Redesigning a minibinder against a DUF6922 protein

The target is a DUF6922 domain-containing protein from Chloroflexota.

Target sequence: MKTENKTTTLKPEILASLTPFFQEYDLTRFDLQHSASTIIERVLQYGSRVEVRWLFQVYPQKQIADWVRQWGEYALPEPHLSFWELVLGLPEKT

Starting binder: SEAAKKLKNLLVHDFGIDDDDAEEEVSELVRKLRKAGSDREKKEEVIREFLMRLLLEYGDDSPSFNKHFVKAFYYFLKKLLNDDDLDDDD

Structure prediction before any mutation:
């Protein structure tokens, strides 16, 4: 009988390529909520297509958008900040 | 237009999208942007849907994806938002 879920499962080697310290986190749902800010930051800056796709599958788009609105100016360099603001439907900064 | 041709080439050469798929994506983007006219919110929605499709459904997963993709489309997005661009139809 199949035991694999149809939902996308992130491969450990994909997350390990982001930083070594993610190796210490258990990627269960509990750890994903505790580490959400760090994971979002790293994937939006350095994530491959697969990692970006995973991010949007694991976290609600509103949660990612809220993070960018609150922390993006401090955490994301240009052009990443402007790009993700457009993708997520956030207002431009003046 | 010159911008549309450059976008298609970027999709094919840098992101590995099949030539026919890239042509269709660019044609639909241009059509939707023309339909949006000067409505900035609609133009942003059209661009957002296009980018999300590229991010999530098309292309190869190259090691430099994030940096290359973001940088390439940052210039393109700024042109589209400033009304520069795909209107040069002849």
């Amino acid at each position: 009988m199949k035991t694999e879920n149809k939902t996308t499962t992130l491969k450990p080697e994909i997350l390990a390529s982001l930083t070594p310290f993610f190796q210490e986190y258990d990627l269960t749902r509990f750890d994903l909520q505790h580490s959400a800010s760090t994971i979002i930051e790293r994937v939006l800056q350095y994530g491959s297509r697969v990692e970006v796709r995973w991010l949007f599958q694991v976290y609600p788009q509103k949660q990612i958008a809220d993070w960018v609105r609150q922390w993006g100016e401090y955490a994301l360099p240009e052009p990443h900040l402007s790009f993700w603001e457009l993708v997520l439907g956030l207002p431009e900064k003046t | 237009s010159e911008a549309a041709k450059k976008l298609k080439n970027l999709l094919v050469h840098d992101f590995g999208i099949d030539d026919d798929d890239a042509e269709e994506e660019v044609s639909e983007l241009v059509r939707k942007l023309r339909k949006a006219g000067s409505d900035r919110e609609k133009k942003e929605e059209v661009i957002r849907e296009f980018l999300m499709r590229l991010l999530l459904e098309y292309g190869d997963d190259s090691p430099s994806f994030n940096k290359h993709f973001v940088k390439a489309f940052y210039y393109f997005l700024k042109k589209l938002l400033n009304d520069d661009d795909l209107d040069d139809d002849d």

Every structure and every effect on binding described here comes from computation, not from an experiment.

The first candidate pairs R48M with F65I, and the prediction places it below the starting design, our initial baseline. The binder's Arg48 hydrogen-bonds to the backbone of target Leu86, which a methionine side chain cannot do, while Phe65 rests against target Ser48 and Arg49. The mutant has no reliable pose, and either mutation could be responsible.

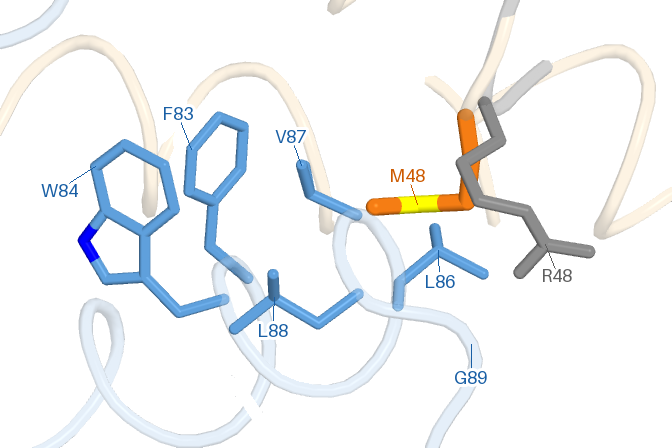
R48M laid onto the baseline pose near target Leu86, Val87 and Gly89, with the old side chain gray, the new one orange and target residues blue. Here and below, any dashes link polar atoms that lie close in one sampled model; the discussion ignores those that don't recur across predictions.

Engineered into the baseline, L51R is predicted to loosen binding. The binder's Leu51, in helix 3, sits against target Phe83 and Val87. The arginine cannot be placed with confidence, but a long, charged side chain probably suits this greasy patch poorly.

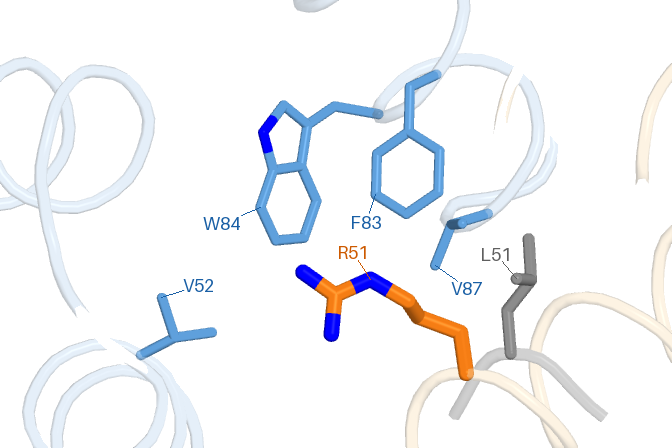
L51R beside target Phe83, Trp84 and Val87.

R40H, R48K and L77Y together are expected to make the binder neither tighter nor looser. Position 40 loses its salt bridge to target Glu92, Lys48 only grazes the target, and Tyr77 keeps target Leu86 but leaves Phe83. The binder's Phe73 picks up that ring, perhaps compensating.

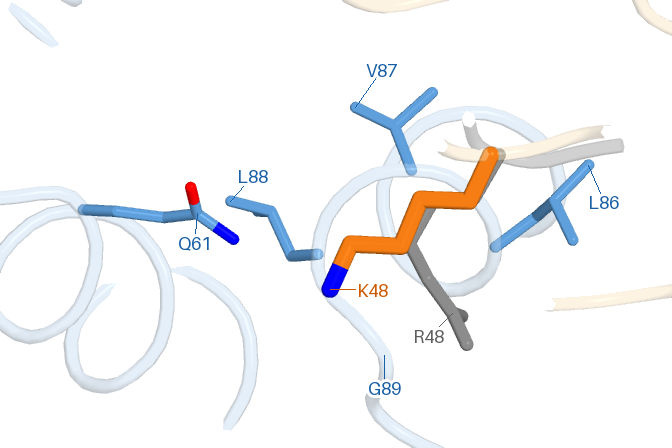
R48K near target Leu86, Val87 and Gly89.

Modelling places G16L, D61V and V70K together level with the baseline. Among these binder loop residues, Gly16 has no steady contact, Asp61 hydrogen-bonds to the backbone of target Arg49, and Val70 meets target Pro79, His80 and Phe83. The new pose is too uncertain to explain the tolerance.

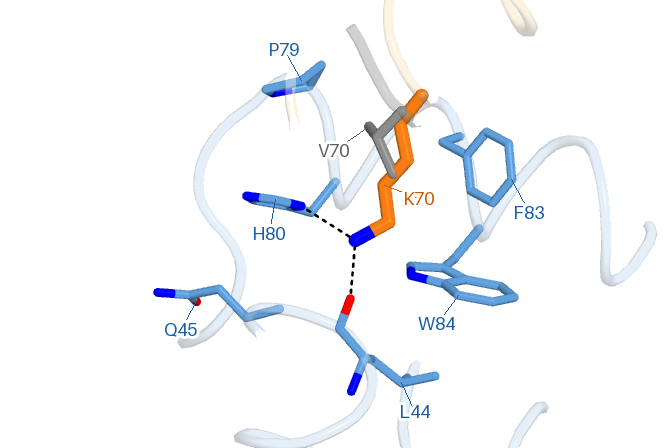
V70K near target Pro79, His80 and Phe83.

Built into the baseline, F15Y preserves predicted binding. Phe15, in the binder's first helix, has no lasting contact with the target, so an added hydroxyl may matter little, although the mutant's pose is unreliable.

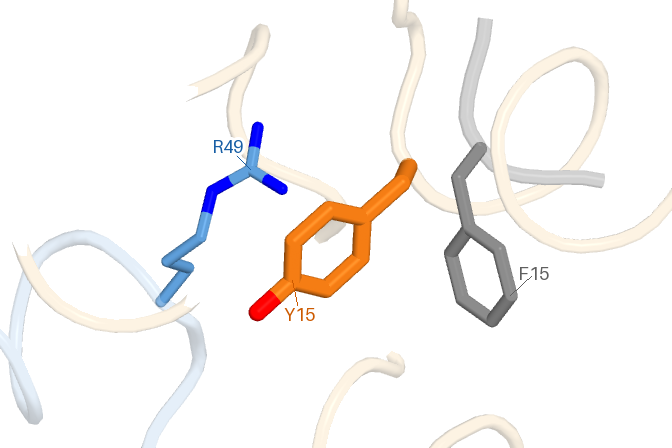
F15Y with target Arg49.

E44R is expected to make a tighter binder. Glu44, in binder helix 3, leans on target Leu86. Arginine keeps that contact, hydrogen-bonds to the backbone of target Leu90 and forms a salt bridge with Glu92. Its reach and positive charge plausibly outweigh the hydrogen bond that the binder's Arg48 loses. This candidate becomes the baseline.

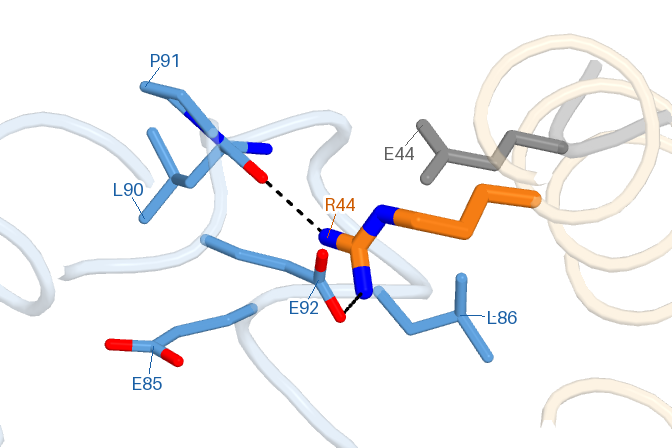
E44R beside target Leu86, Leu90 and Glu92.

The combination of I47L, E57K and F65M comes out level with the new baseline in the prediction. The binder's Met65 trades target Ser48 and Arg49 for Gly47, His80 and Phe83. Lys57 brushes target Arg53, which gains a salt bridge to binder Asp60, but position 47 lets go of target Leu86. Gains and losses may cancel.

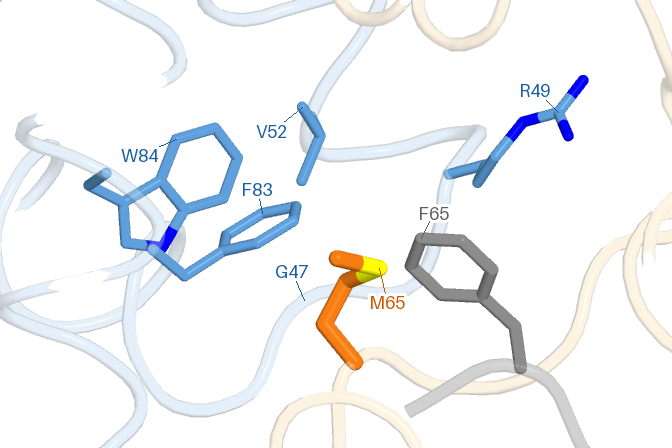
F65M near target Gly47, Arg49 and Phe83, with the old binder laid onto the new pose.

Introducing R44N weakens predicted binding. No dependable pose emerges, but asparagine is neutral and probably too short to reproduce arginine's links to target Leu90 and Glu92.

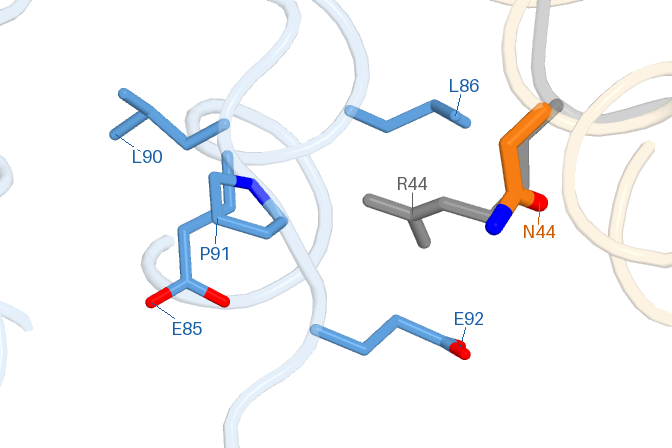
R44N laid onto the baseline pose near target Leu86, Leu90 and Glu92.

R40M with F65A leaves the expected affinity about unchanged. The binder's Arg40 gives up its salt bridge to target Glu92, Phe65 gives up target Ser48 and Arg49, and neither replacement finds a steady partner. Both side chains seem dispensable here, though a new hydrogen bond from the backbone of binder Phe15 to target Arg49 may compensate.

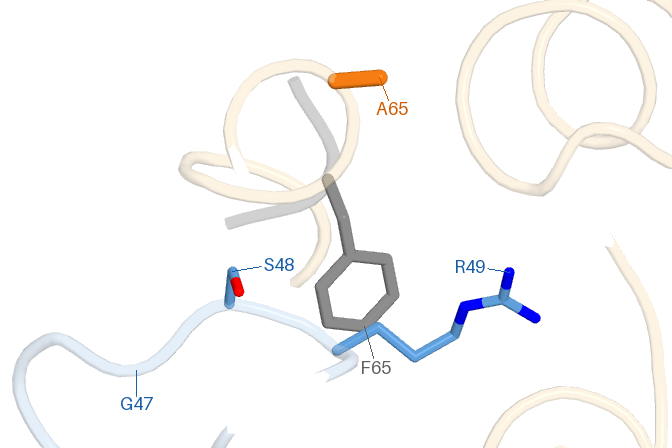
F65A near target Gly47, Ser48 and Arg49.

The prediction puts R40E with D61M below the baseline. Glutamate at binder position 40 could repel target Glu92, which arginine attracts, while Asp61 ordinarily lies against target Val50. Repulsion is a reasonable guess, but with two mutations and an uncertain pose it stays a guess.

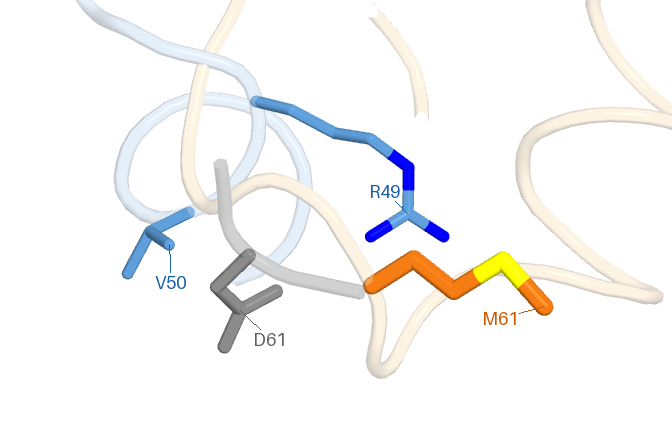
D61M laid onto the baseline pose near target Arg49 and Val50.

Engineered into the baseline, L51A tightens predicted binding. The binder's Leu51 touches target Phe83, Leu86 and Val87, whereas alanine hardly reaches Val87, and binder Arg48 now meets target Gly89. A small side chain may let helix 3 settle more comfortably, which would also fit the earlier setback with bulky arginine. L51A is carried forward.

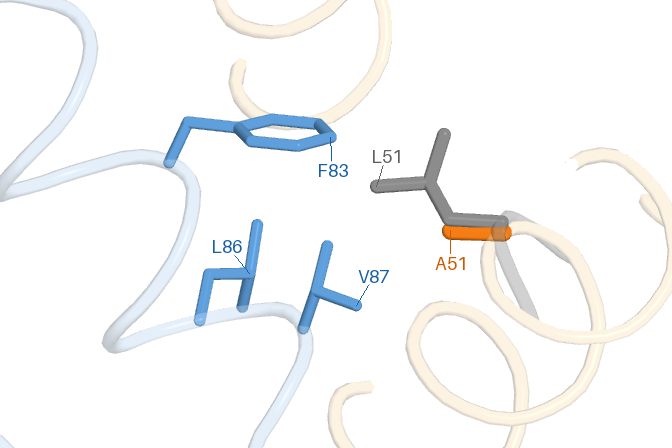
L51A beside target Phe83, Leu86 and Val87.

I47A with N66E is expected to give a looser binder. Ala47 actually sits against target Leu86, which isoleucine only skims, and Glu66 makes a faint new contact with target His80. The cost may lie elsewhere, as binder Arg48 leaves target Gly89 and binder Leu56 leaves target Phe56.

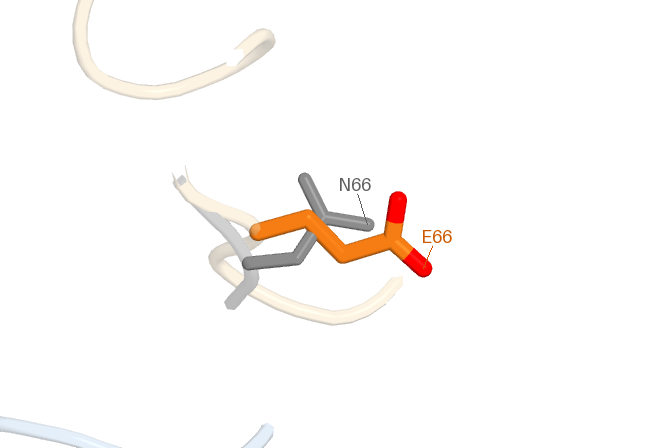
N66E, with no target residue close enough to be drawn.

Modelling ranks F15Y with K71G above the baseline. The binder's Tyr15 lies against target Arg49, as phenylalanine does by this stage, and Gly71 retains little of lysine's contact with target Pro79. These contacts do not explain the gain. F15Y alone is neutral on an earlier baseline, but that cannot settle the credit here. Both mutations are kept.

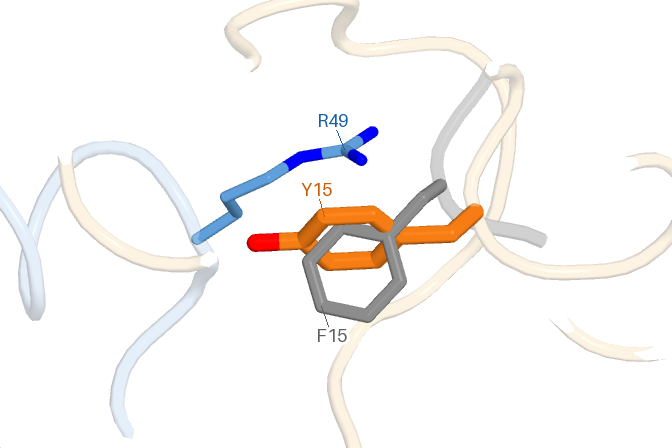
F15Y alongside target Arg49.

Added together, L55I, D61V and F65K strengthen predicted binding. The pose shifts, and binder position 55 moves from target Trp84 to Val52 and Phe56, a suitably hydrophobic pair for isoleucine. Position 61 stays marginal. Lys65 replaces phenylalanine's packing with a hydrogen bond from its backbone to target Arg49, and binder Asn66 gains hydrogen bonds to target Ser48 and Arg49. The benefit may come from the rearrangement as a whole, and all three join the baseline.

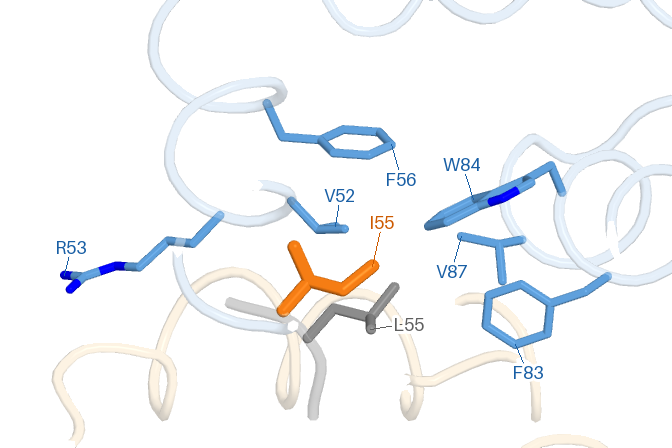
L55I among target Val52, Phe56 and Trp84.

Y75K is expected to make a much looser binder. Neither tyrosine nor lysine at this helix 4 position holds a steady target contact, so the effect is presumably indirect, perhaps through the binder's own fold. Elsewhere, binder Ala51 loses target Val87, Ile55 swaps target Phe56 for Trp84, and Lys65 loses its hydrogen bond to target Arg49.

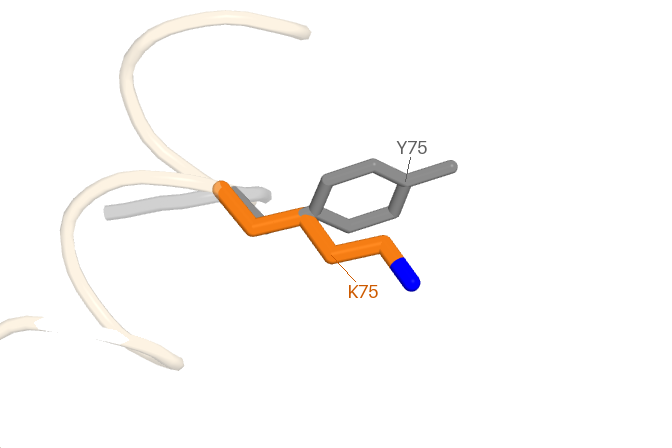
Y75K, with no target residue near enough to show.

The prediction places G59P, K67R and Y74A together far below the baseline. In a shifted pose, the binder's Ala74 keeps only target Phe83, where tyrosine also covers Pro79 and Ser82. Position 67 exchanges a backbone-to-backbone hydrogen bond with target Arg49 for a bond to the backbone of Glu78. A new backbone hydrogen bond from Pro59 to target Arg49 apparently cannot make up the difference.

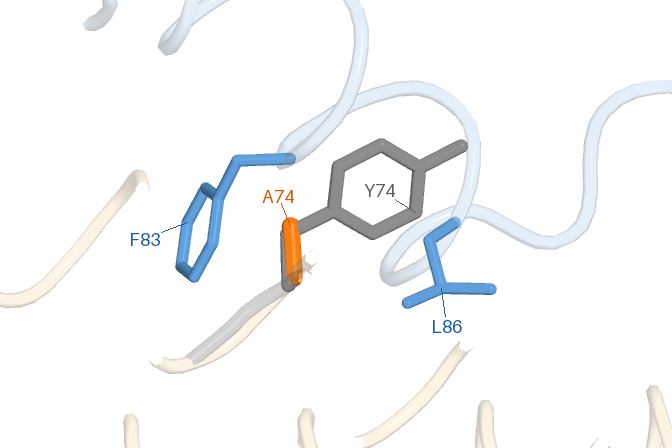
Y74A near target Phe83 and Leu86, with the old binder laid onto the new pose.

Built into the baseline, R44E, L56R and V61A sharply loosen predicted binding. The binder's Glu44 loses the hydrogen bond to target Leu90 and puts a negative charge near target Glu92, whose salt bridge with binder Arg40 also disappears. Position 56 trades a hydrogen bond to target Arg53 for one to Gln61, and position 61 remains peripheral. The charge reversal is a likely contributor, though it is not isolated here.

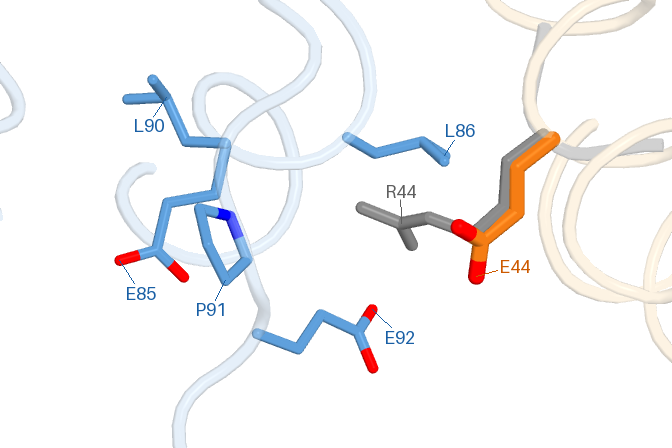
R44E beside target Leu86, Leu90 and Glu92.

I17F, R40L and R44L are expected to yield a far weaker binder. Binder position 17 loses its slight touch on target Arg49. Both leucines abandon target Glu92, and Leu44 loses the bond to target Leu90 while scarcely reaching Leu86. Hydrophobic side chains appear to be poor substitutes for the arginine pair.

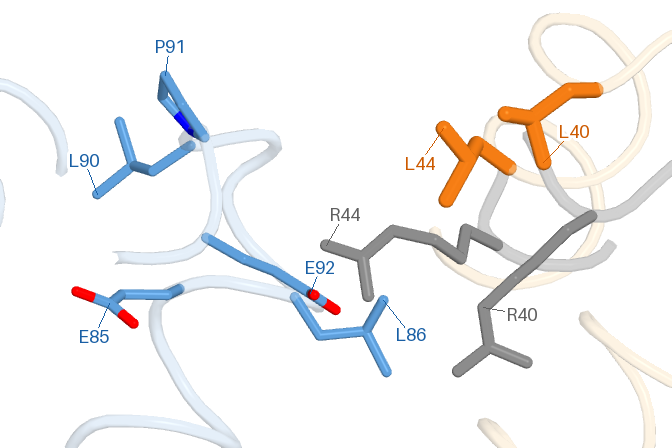
R44L and R40L near target Leu86, Leu90 and Glu92.

Modelling puts K35A with D60T far below the baseline. Binder position 35 has no steady target contact and position 60 only brushes target Arg53, both before and after, so local contacts do not explain the drop. The pose does shift, separating binder Arg44 from target Leu86 and Ile55 from target Phe56, and breaking the hydrogen bond between Lys65 and target Arg49.

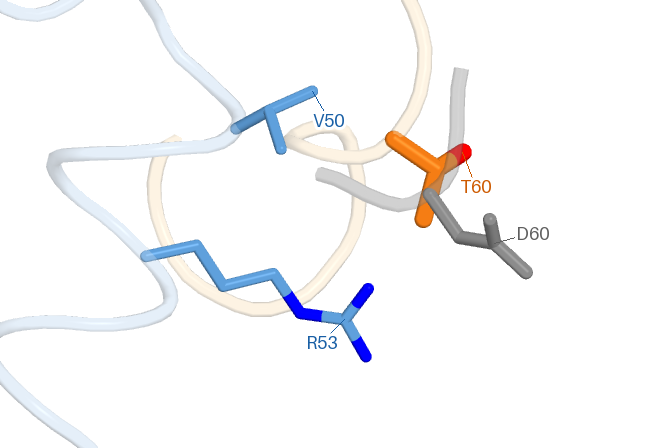
D60T near target Val50 and Arg53.

The best design overall carries F15Y, E44R, L51A, L55I, D61V, F65K and K71G. It is predicted to bind far better than the start, and its interface is modelled with confidence.

Its sequence: SEAAKKLKNLLVHDYGIDDDDAEEEVSELVRKLRKAGSDREKKREVIREFAMRLILEYGDVSPSKNKHFVGAFYYFLKKLLNDDDLDDDD

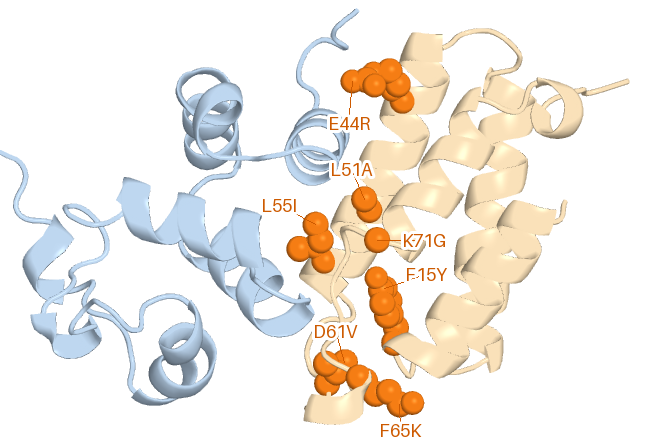
The whole final complex, with the target pale blue, the binder pale orange and side chains that differ from the start as orange spheres.

Against this target, the predictions favor a long, positive side chain at binder position 44, where arginine reaches target Leu86, Leu90 and Glu92. The binder's Arg40 adds a salt bridge but seems more expendable. Further along helix 3, they favor a small alanine at 51, facing target Val87, and the best design sets hydrophobic Met52 and Ile55 against target Phe56.

The rest of the modelled interface has two parts. The target's stretch from Gly47 to Glu51 takes hydrogen bonds from the backbones of binder Tyr15, Tyr58, Lys65 and Lys67, and from polar Asn66 and His68, so loop shape may matter as much as side chain identity. Target Phe83 is surrounded by the binder's hydrophobic and aromatic Phe69, Val70, Phe73 and Tyr74.

The predictions disfavor arginine at binder position 51, shorter or acidic residues at 44, and lysine in place of Tyr75. Glutamate at 40 and alanine at 74 are also suspect, though seen only alongside other mutations. Even positions with little or no target contact deserve care, since mutating them can cost a great deal of predicted binding.